Tuning an antibody Fv against an immunity 22 family protein

The target was an immunity 22 family protein from Bacillales, or possibly one domain of it.

Target sequence: MNYGEQNTSKVHIWVGNNFEKDYEEYFELDYREDVEIGDLDYEICVFCKDIGKVFYDEDWIGYTQHSQEIDLDILINQDELSVTEETITKIREICIKKGVEKANAVFWYYDGDIMIKDKEKLYNKLPYIGMFDAI

Starting Fv: VH: EVQLVQSGAEVKKPGSSVKVSCKASGGSFSDSIFSWVRQAPGQGLEWMGAIIVLFGTTNYAQKFQGRVTITADESTSTAYMELSSLRSEDTAVYYCARGTTPTKSLLYWGQGTLVTVSS VL: NFMLTQPHSVSESPGKTVTISCTRSSGNIIFSSIQWYQQRPGSAPTTVIYEKTKRPSGVPDRFSGSIDSSSNSASLTISGLKTEDEADYYCQSSRSIRYYAVFGGGTKLTVL

Computed backbone of the complex, before any changes:
Amino acid sequence: MNYGEQNTSKVHIWVGNNFEKDYEEYFELDYREDVEIGDLDYEICVFCKDIGKVFYDEDWIGYTQHSQEIDLDILINQDELSVTEETITKIREICIKKGVEKANAVFWYYDGDIMIKDKEKLYNKLPYIGMFDAI
Amino acid sequence: EVQLVQSGAEVKKPGSSVKVSCKASGGSFSDSIFSWVRQAPGQGLEWMGAIIVLFGTTNYAQKFQGRVTITADESTSTAYMELSSLRSEDTAVYYCARGTTPTKSLLYWGQGTLVTVSS
Amino acid sequence: NFMLTQPHSVSESPGKTVTISCTRSSGNIIFSSIQWYQQRPGSAPTTVIYEKTKRPSGVPDRFSGSIDSSSNSASLTISGLKTEDEADYYCQSSRSIRYYAVFGGGTKLTVL
């Protein structure tokens, strides 16, 4: 399998509320020393299942979670989320249309080769906002 | 103003453990990331690990896996680093550094704690 | 995992400008959070640049940070050098998920 060669000119983003202390477990890959991808006891991560993959590349994901809701402009304007100011405006507008006016959590993943099949379900309790051009 | 004050210098024997504290004031403790960084004499900065206070989760540099434990106590606004099975090579100044979850930048540094491991 | 490579030392005269490089071995630096720390002899580090280009309160504007994606590197530029700028300078980058940090080897700046 050819993992790790992905179209990083695109980024998917999710924005919303998740106040759970287990927020990071959604992304946890099975790194057990004696288990490999394809073994019967290999545990496919929850994010992996949601994007239709058996693994994802941790070097291309980012996220944050706050103890309380903050302004969208602060939450989505992350230095590791490399998009234009015009794209930030689009993300904000889509969030508002989805009823997300303030939020405590965001995550993003650079992979233009994946397709989010169910755009209306929640991913780690967060709405899917869309796929955008990365700088 | 954010301030980090670390516990005092320690002299330890090989095979023992040390626990260094880092008392934080200012800012939101729960939204903080605390890193521990050491510097051996004449050497550069070496990241040991961090705790994300909100999640209570830790990640450690592979070199220190199994020997380092990083914790945080929200009631006292204090982060801790414990290093076990000490060796002479662990002689260093140990720094705590503080960032926040949105930036994850280490903006504030403690004064450092000298740990000397000698027989 | 990746490495950050810095020159071991640089020197320049007071009033001049110096640039210290920090090259990332793998991955794309434009997606990195890059920090710069100053450490004067006998002192704890202090942050002079965070998030690639930002200065904490109290850091003079003669300190600036930049990114060059073609060389996969970050740079710290100090203009109007003062003797008090003589220090070790470290770049640092971190990974978002399962947070961890990588430090460059450090650069000794001598102001002659």
């Amino acid at each position: 399998m050819n993992y790790g060669e992905q179209n990083t000119s695109k980024v998917h983003i999710w924005v919303g509320n998740n106040f759970e202390k287990d927020y990071e477990e959604y992304f946890e890959l099975d790194y057990r020393e004696d288990v490999e991808i394809g073994d019967l006891d290999y545990e496919i991560c929850v994010f992996c299942k949601d994007i239709g993959k058996v693994f994802y590349d941790e070097d291309w994901i980012g996220y944050t979670q706050h103890s309380q809701e903050i302004d969208l402009d602060i939450l989505i304007n992350q230095d590791e989320l490399s998009v234009t100011e015009e794209t930030i405006t689009k993300i904000r507008e889509i969030c508002i249309k989805k009823g997300v006016e303030k939020a405590n959590a965001v995550f993003w993943y650079y992979d233009g080769d994946i397709m989010i099949k169910d755009k209306e379900k929640l991913y780690n309790k967060l709405p899917y906002i869309g796929m955008f051009d990365a700088i | 103003e954010v301030q980090l004050v670390q516990s005092g210098a320690e002299v330890k024997k090989p095979g023992s453990s040390v626990k260094v504290s880092c008392k934080a004031s200012g800012g939101s403790f729960s939204d903080s990331i605390f890193s521990w960084v050491r510097q051996a004499p004449g050497q550069g900065l070496e990241w040991m690990g961090a705790i994300i206070v909100l999640f209570g989760t830790t990640n450690y540099a592979q070199k220190f896996q199994g020997r380092v434990t990083i914790t945080a106590d929200e009631s006292t606004s204090t982060a801790y680093m414990e290093l076990s099975s000490l060796r002479s090579e662990d002689t260093a100044v140990y720094y705590c550094a503080r960032g926040t979850t949105p930036t994850k930048s280490l903006l504030y540094w403690g004064q450092g704690t000298l740990v000397t491991v000698s027989s | 995992n990746f490495m950050l490579t810095q020159p071991h030392s640089v020197s320049e005269s007071p009033g001049k400008t110096v640039t210290i490089s920090c090259t990332r071995s793998s991955g794309n630096i434009i997606f990195s959070s890059i920090q710069w720390y100053q450490q004067r002899p006998g002192s704890a580090p202090t942050t002079v640049i965070y998030e690639k280009t930002k200065r904490p309160s109290g850091v003079p504007d003669r300190f600036s940070g930049s990114i060059d994606s073609s060389s996969n590197s970050a740079s710290l530029t100090i203009s109007g050098l003062k003797t008090e700028d003589e220090a070790d300078y470290y770049c640092q980058s971190s990974r978002s998920i399962r947070y961890y940090a990588v430090f460059g080897g450090g650069t000794k700046l001598t102001v002659l």

The site on the target centered on a strand running from Ile61 to His66. Around it lay acidic residues, including Glu24, Glu58, Asp79 and Glu80, and aromatic or nonpolar ones, including Trp60, Ile70 and Tyr110.

Binder residues carry the label VH or VL, and numbering runs sequentially along each chain. Every complex described here was modeled, so structures and binding outcomes alike are predictions, not measurements. Each variant made one substitution in the incumbent, the best design up to that point, and was compared with it.

1. VH K104F, in CDR-H3, replaced a lysine that hydrogen-bonded to the backbone of target Tyr63. The variant was expected to be a much weaker binder. It could not be placed reliably on the target, perhaps because a phenyl ring cannot donate the hydrogen bond that lysine had supplied.

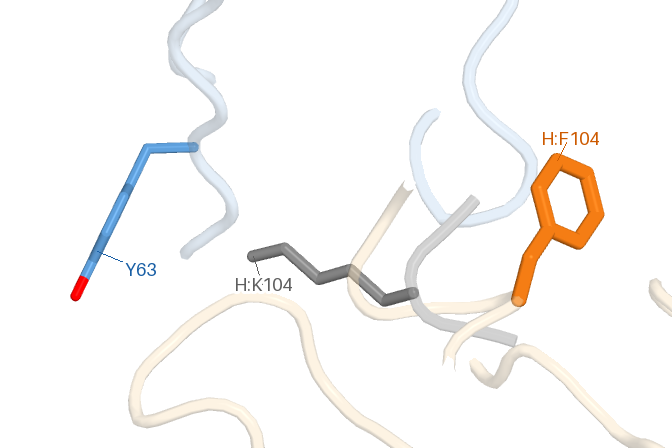
VH K104F is shown near target Tyr63, with the old side chain gray, the new one orange and the target blue. Each close-up shows one of several predicted models, with close polar atoms joined by dashes; some don't hold up in repeat predictions, and the text doesn't count them.

2. VL K52N shortened and neutralized a CDR-L2 lysine that hydrogen-bonded to the backbone of target Asp79. The prediction was for a far weaker binder. Its position on the target was uncertain, but asparagine plausibly lacked the reach and charge to engage this acidic loop.

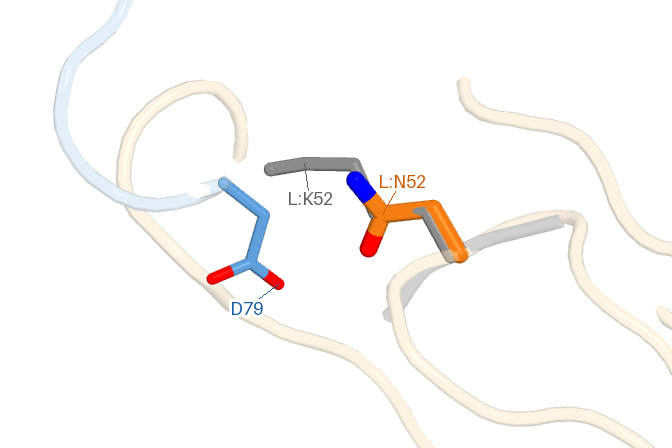
VL K52N appears beside target Asp79, with the variant overlaid on the earlier design's pose.

3. VL R98S removed a CDR-L3 arginine that lay against target Tyr31 and formed a salt bridge with Glu58. A much weaker binder was expected. No dependable binding arrangement emerged, although a small, neutral serine was unlikely to preserve either interaction.

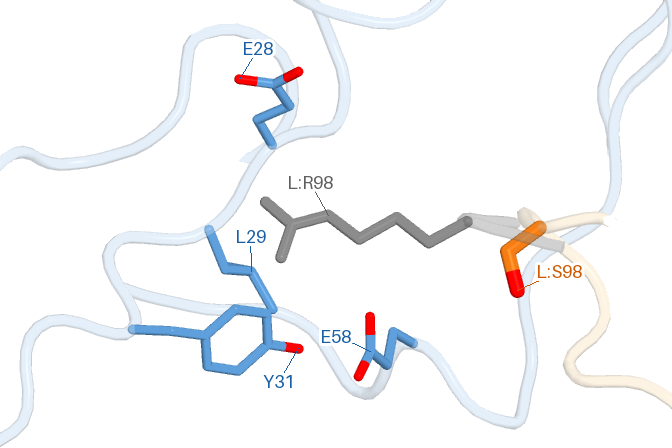
VL R98S is drawn with target Glu28, Leu29, Tyr31 and Glu58.

4. VH P102L changed a CDR-H3 proline that only grazed target Thr64, His66 and Gln78. This variant was expected to be a stronger binder and became the incumbent. The leucine nestled against target His66 and Ile70, while VL Asn28 gained contact with target Trp60. The longer nonpolar side chain probably covered surface that proline could not reach.

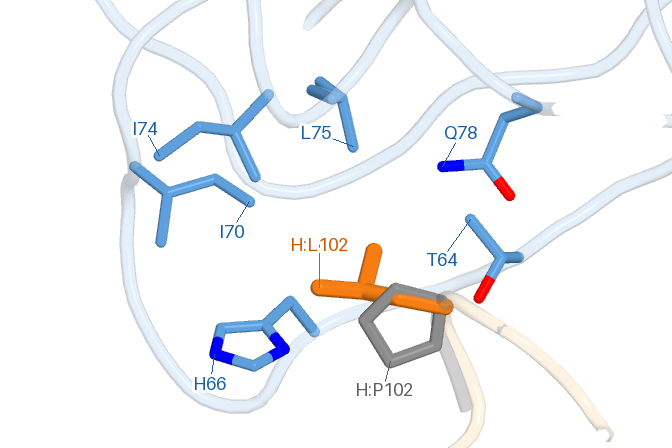
VH P102L is shown among target residues including Thr64, His66, Ile70 and Gln78.

5. VL R95H altered a CDR-L3 arginine in marginal contact with target Glu58 and Asp59. The result was expected to be a far weaker binder than the incumbent. Histidine rested against target Glu58, but a shorter, mostly neutral side chain was probably a poor match for these acidic surroundings.

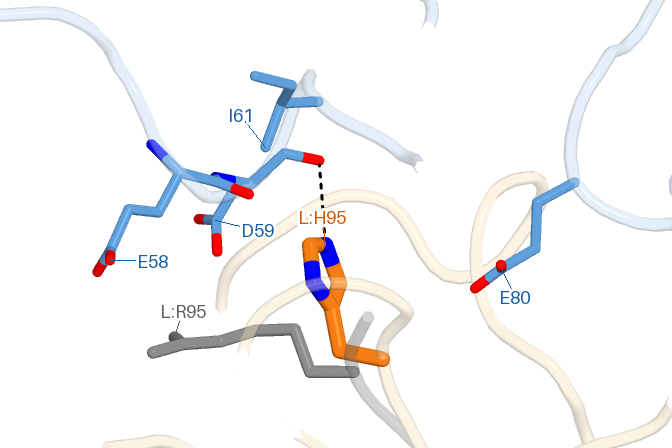
VL R95H appears with target Glu58, Asp59, Ile61 and Glu80.

6. VL R95K exchanged the same arginine, at the fringe of target Glu58 and Asp59, for lysine. Predicted binding was essentially unchanged, and arginine stayed. The lysine formed a salt bridge with target Glu80, suggesting that either long, positive side chain could serve here.

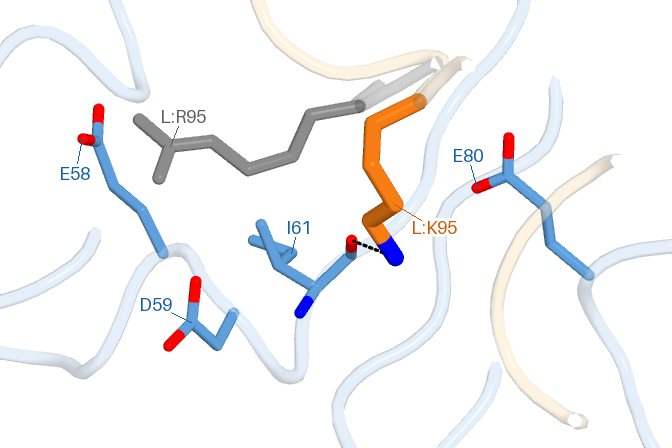
VL R95K is drawn near target Glu58, Asp59, Ile61 and Glu80.

7. VH I52V trimmed a CDR-H2 isoleucine that just brushed target Glu24. The variant was expected to be a comparable binder and was not kept. Valine made the same faint contact, so the missing carbon had probably contributed little.

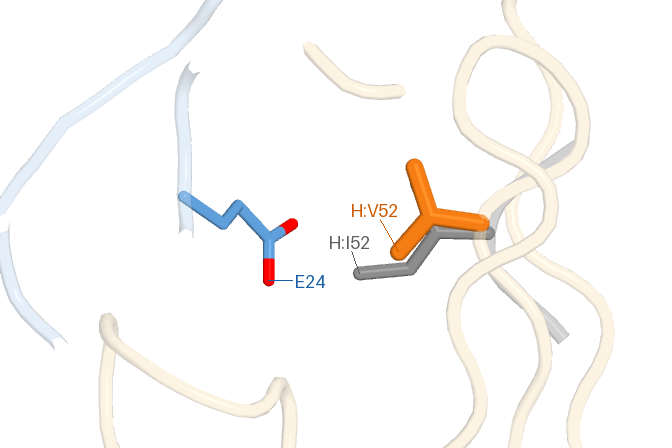
VH I52V is shown beside target Glu24.

8. VL I97K put a charge in CDR-L3 where isoleucine had leaned on target Glu58, Ile61 and Tyr63. Neither a stronger nor a weaker binder was expected, so the incumbent stood. Lysine retained those contacts and added a salt bridge to target Glu58, while VL Arg98 gained one to target Glu28. The cost of stripping water from the charged groups may have offset the new pairings.

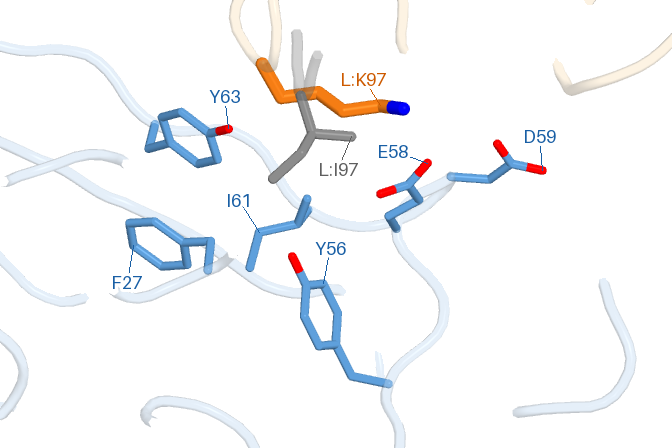
VL I97K appears among target residues including Glu58, Ile61 and Tyr63.

9. VL F31I replaced a CDR-L1 phenylalanine that sat against target Trp60, Ser82 and Tyr110. Expected to be a stronger binder, this variant became the incumbent. Isoleucine kept both aromatic partners and gave up the serine contact. Its compact, branched shape may have fitted beside the target's rings more comfortably.

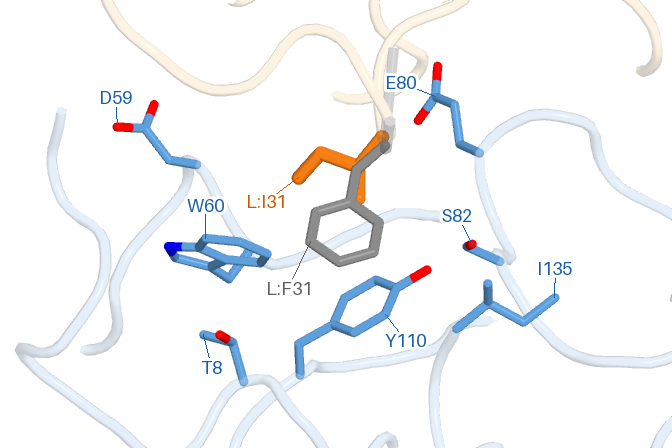
VL F31I is shown with nearby target residues including Trp60, Ser82 and Tyr110.

10. VL I31Y swapped that new isoleucine, in contact with target Trp60 and Tyr110, for tyrosine. The variant was expected to be a much weaker binder. Yet tyrosine kept both contacts, reached target Ser82 and hydrogen-bonded to the backbone of Ile135. The contacts did not explain the loss, though crowding by a ring would fit isoleucine's advantage over both aromatic residues.

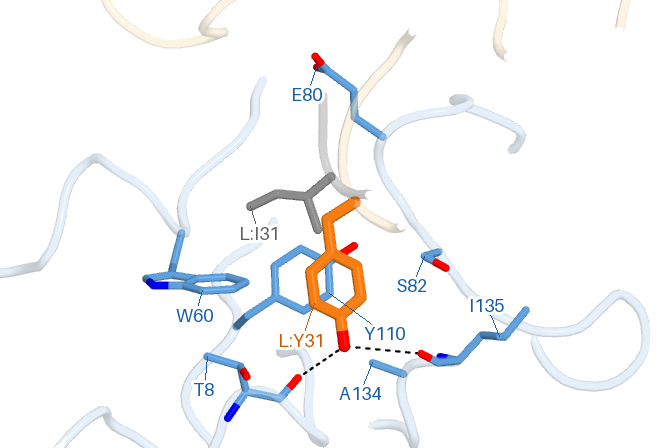
VL I31Y is drawn with target residues including Trp60, Ser82, Tyr110 and Ile135.

11. VH K104L changed the CDR-H3 lysine, which in this incumbent only skimmed target Tyr63, Thr64 and Gln78. A far weaker binder was predicted. Leucine found no lasting contact, VH Asp31 lost its packing against target Ser67, and the VH Thr101 backbone lost a hydrogen bond to target Thr64. Together with the phenylalanine result, this suggested a need for a charged or hydrogen-bonding tip.

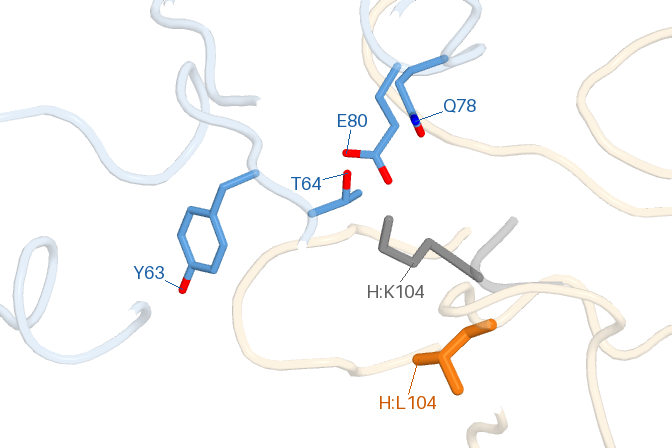
VH K104L appears near target Tyr63, Thr64, Gln78 and Glu80.

12. VL S33H enlarged a CDR-L1 serine that hydrogen-bonded to target Asp79. This one was expected to be a weaker binder. Histidine instead lay against target Glu80 and hydrogen-bonded to it. VL Lys52 gained packing with target Asp79, but VL Ile97 parted from target Ile61, hinting that the bulkier residue disturbed the surrounding fit.

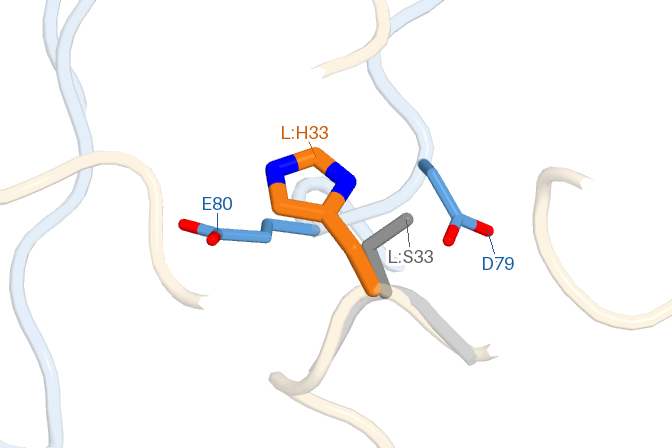
VL S33H is shown with target Asp79 and Glu80.

13. VL R95N replaced the CDR-L3 arginine, by now modeled with hydrogen bonds to the backbones of target Asp59 and Ile61 and a salt bridge to Glu80. The expectation was a much weaker binder. The complex could not be modeled with confidence, but the pattern across histidine, lysine and asparagine pointed to length and positive charge as the useful properties.

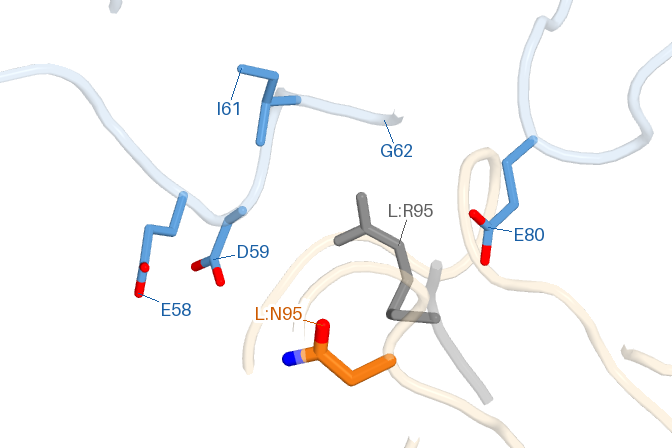
VL R95N is drawn among target residues including Asp59, Ile61 and Glu80.

14. VH I52K introduced lysine in place of the CDR-H2 isoleucine that scarcely reached target Glu24. The variant was expected to be a stronger binder and took over as incumbent. Lysine formed a salt bridge with that helix glutamate, the likely source of the gain. Its neighbors shifted too: VH Phe55 moved from target Tyr23 and Glu24 to Glu20 and Lys21, and target His66 lost contact with VH Leu54 but gained a hydrogen bond with VH Thr101.

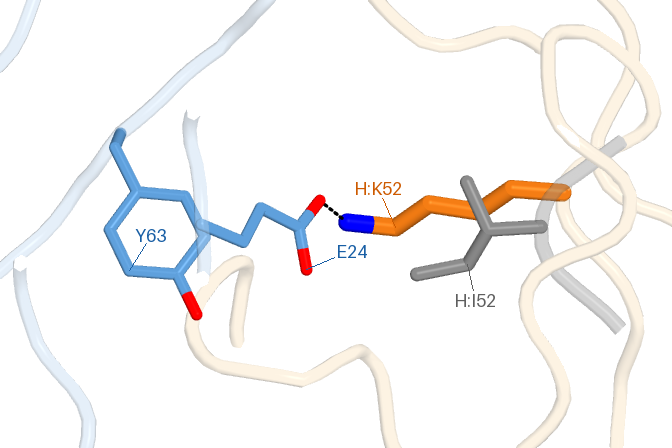
VH I52K appears beside target Glu24 and Tyr63.

15. VH K52D reversed the charge of the lysine paired with target Glu24. This was expected to give a far weaker binder. Aspartate held no stable contact, and the neighboring shifts seen with lysine were undone. Losing the salt bridge and placing one acid near another probably both hurt.

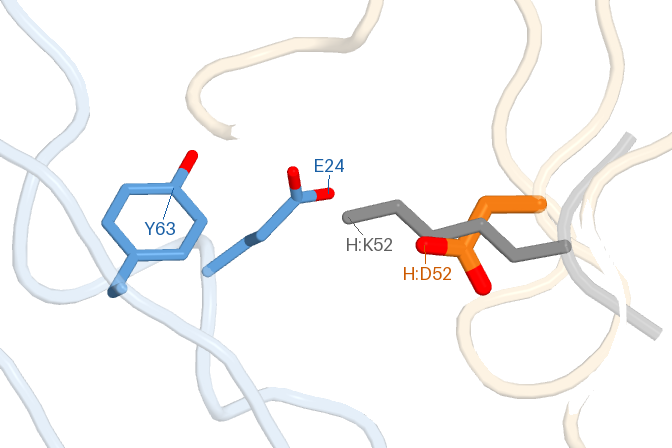
VH K52D is shown with target Glu24 and Tyr63.

16. VH K52V traded the same lysine, salt-bridged to target Glu24, for a small nonpolar residue. The variant was expected to be a much weaker binder than the incumbent. Valine made no persistent contact, VH Thr101 switched its hydrogen bond from target His66 to the Gln65 backbone, and VH Phe55 gained contact with target Gln65. Since valine is uncharged, losing the lysine appeared costly even without repulsion.

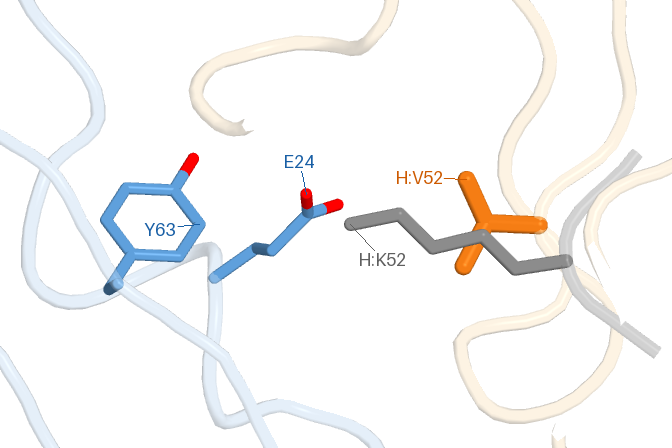
VH K52V is drawn near target Glu24 and Tyr63.

The best design was variant 14, which combined VH P102L, VL F31I and VH I52K. It was expected to be a much stronger binder than the starting Fv, and its interface was modeled with confidence.

Final Fv: VH: EVQLVQSGAEVKKPGSSVKVSCKASGGSFSDSIFSWVRQAPGQGLEWMGAIKVLFGTTNYAQKFQGRVTITADESTSTAYMELSSLRSEDTAVYYCARGTTLTKSLLYWGQGTLVTVSS VL: NFMLTQPHSVSESPGKTVTISCTRSSGNIIISSIQWYQQRPGSAPTTVIYEKTKRPSGVPDRFSGSIDSSSNSASLTISGLKTEDEADYYCQSSRSIRYYAVFGGGTKLTVL

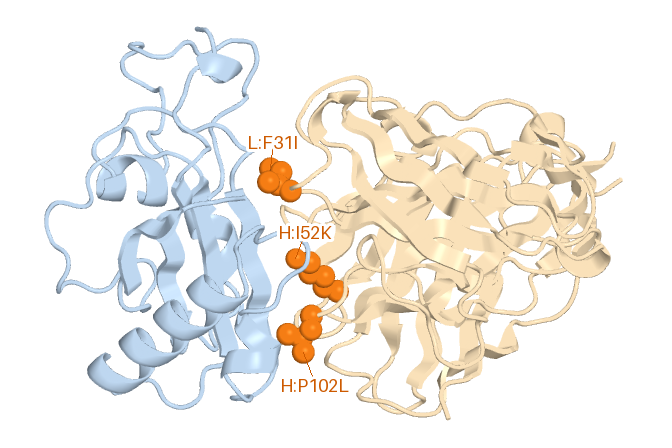
The whole final complex is shown with the target pale blue, the binder pale orange and the side chains that differ from the start as orange spheres.

Against this acidic site, the predictions favored long, positive side chains. VH Lys52 paired with target Glu24, VL Lys52 with target Asp79, VL Arg95 with target Glu80 and VL Arg98 with target Glu58, while VH Lys104 hydrogen-bonded to target Thr64 and Gln78. Lysine served about as well as arginine at VL 95. On the nonpolar patches, the predictions favored aliphatic residues: leucine at VH 102 against target His66 and Ile70, and isoleucine at VL 31 against target Trp60 and Tyr110. VL 97 accepted either isoleucine or lysine against target Glu58, Ile61 and Tyr63.

The predictions argued against removing any of those key positive charges, placing an acid at VH 52, using an aromatic ring at VL 31, or replacing the small, polar VL Ser33 with histidine. An extra salt bridge or hydrogen bond did not by itself ensure stronger predicted binding, so a side chain's size and shape deserve as much attention as the bonds it could make.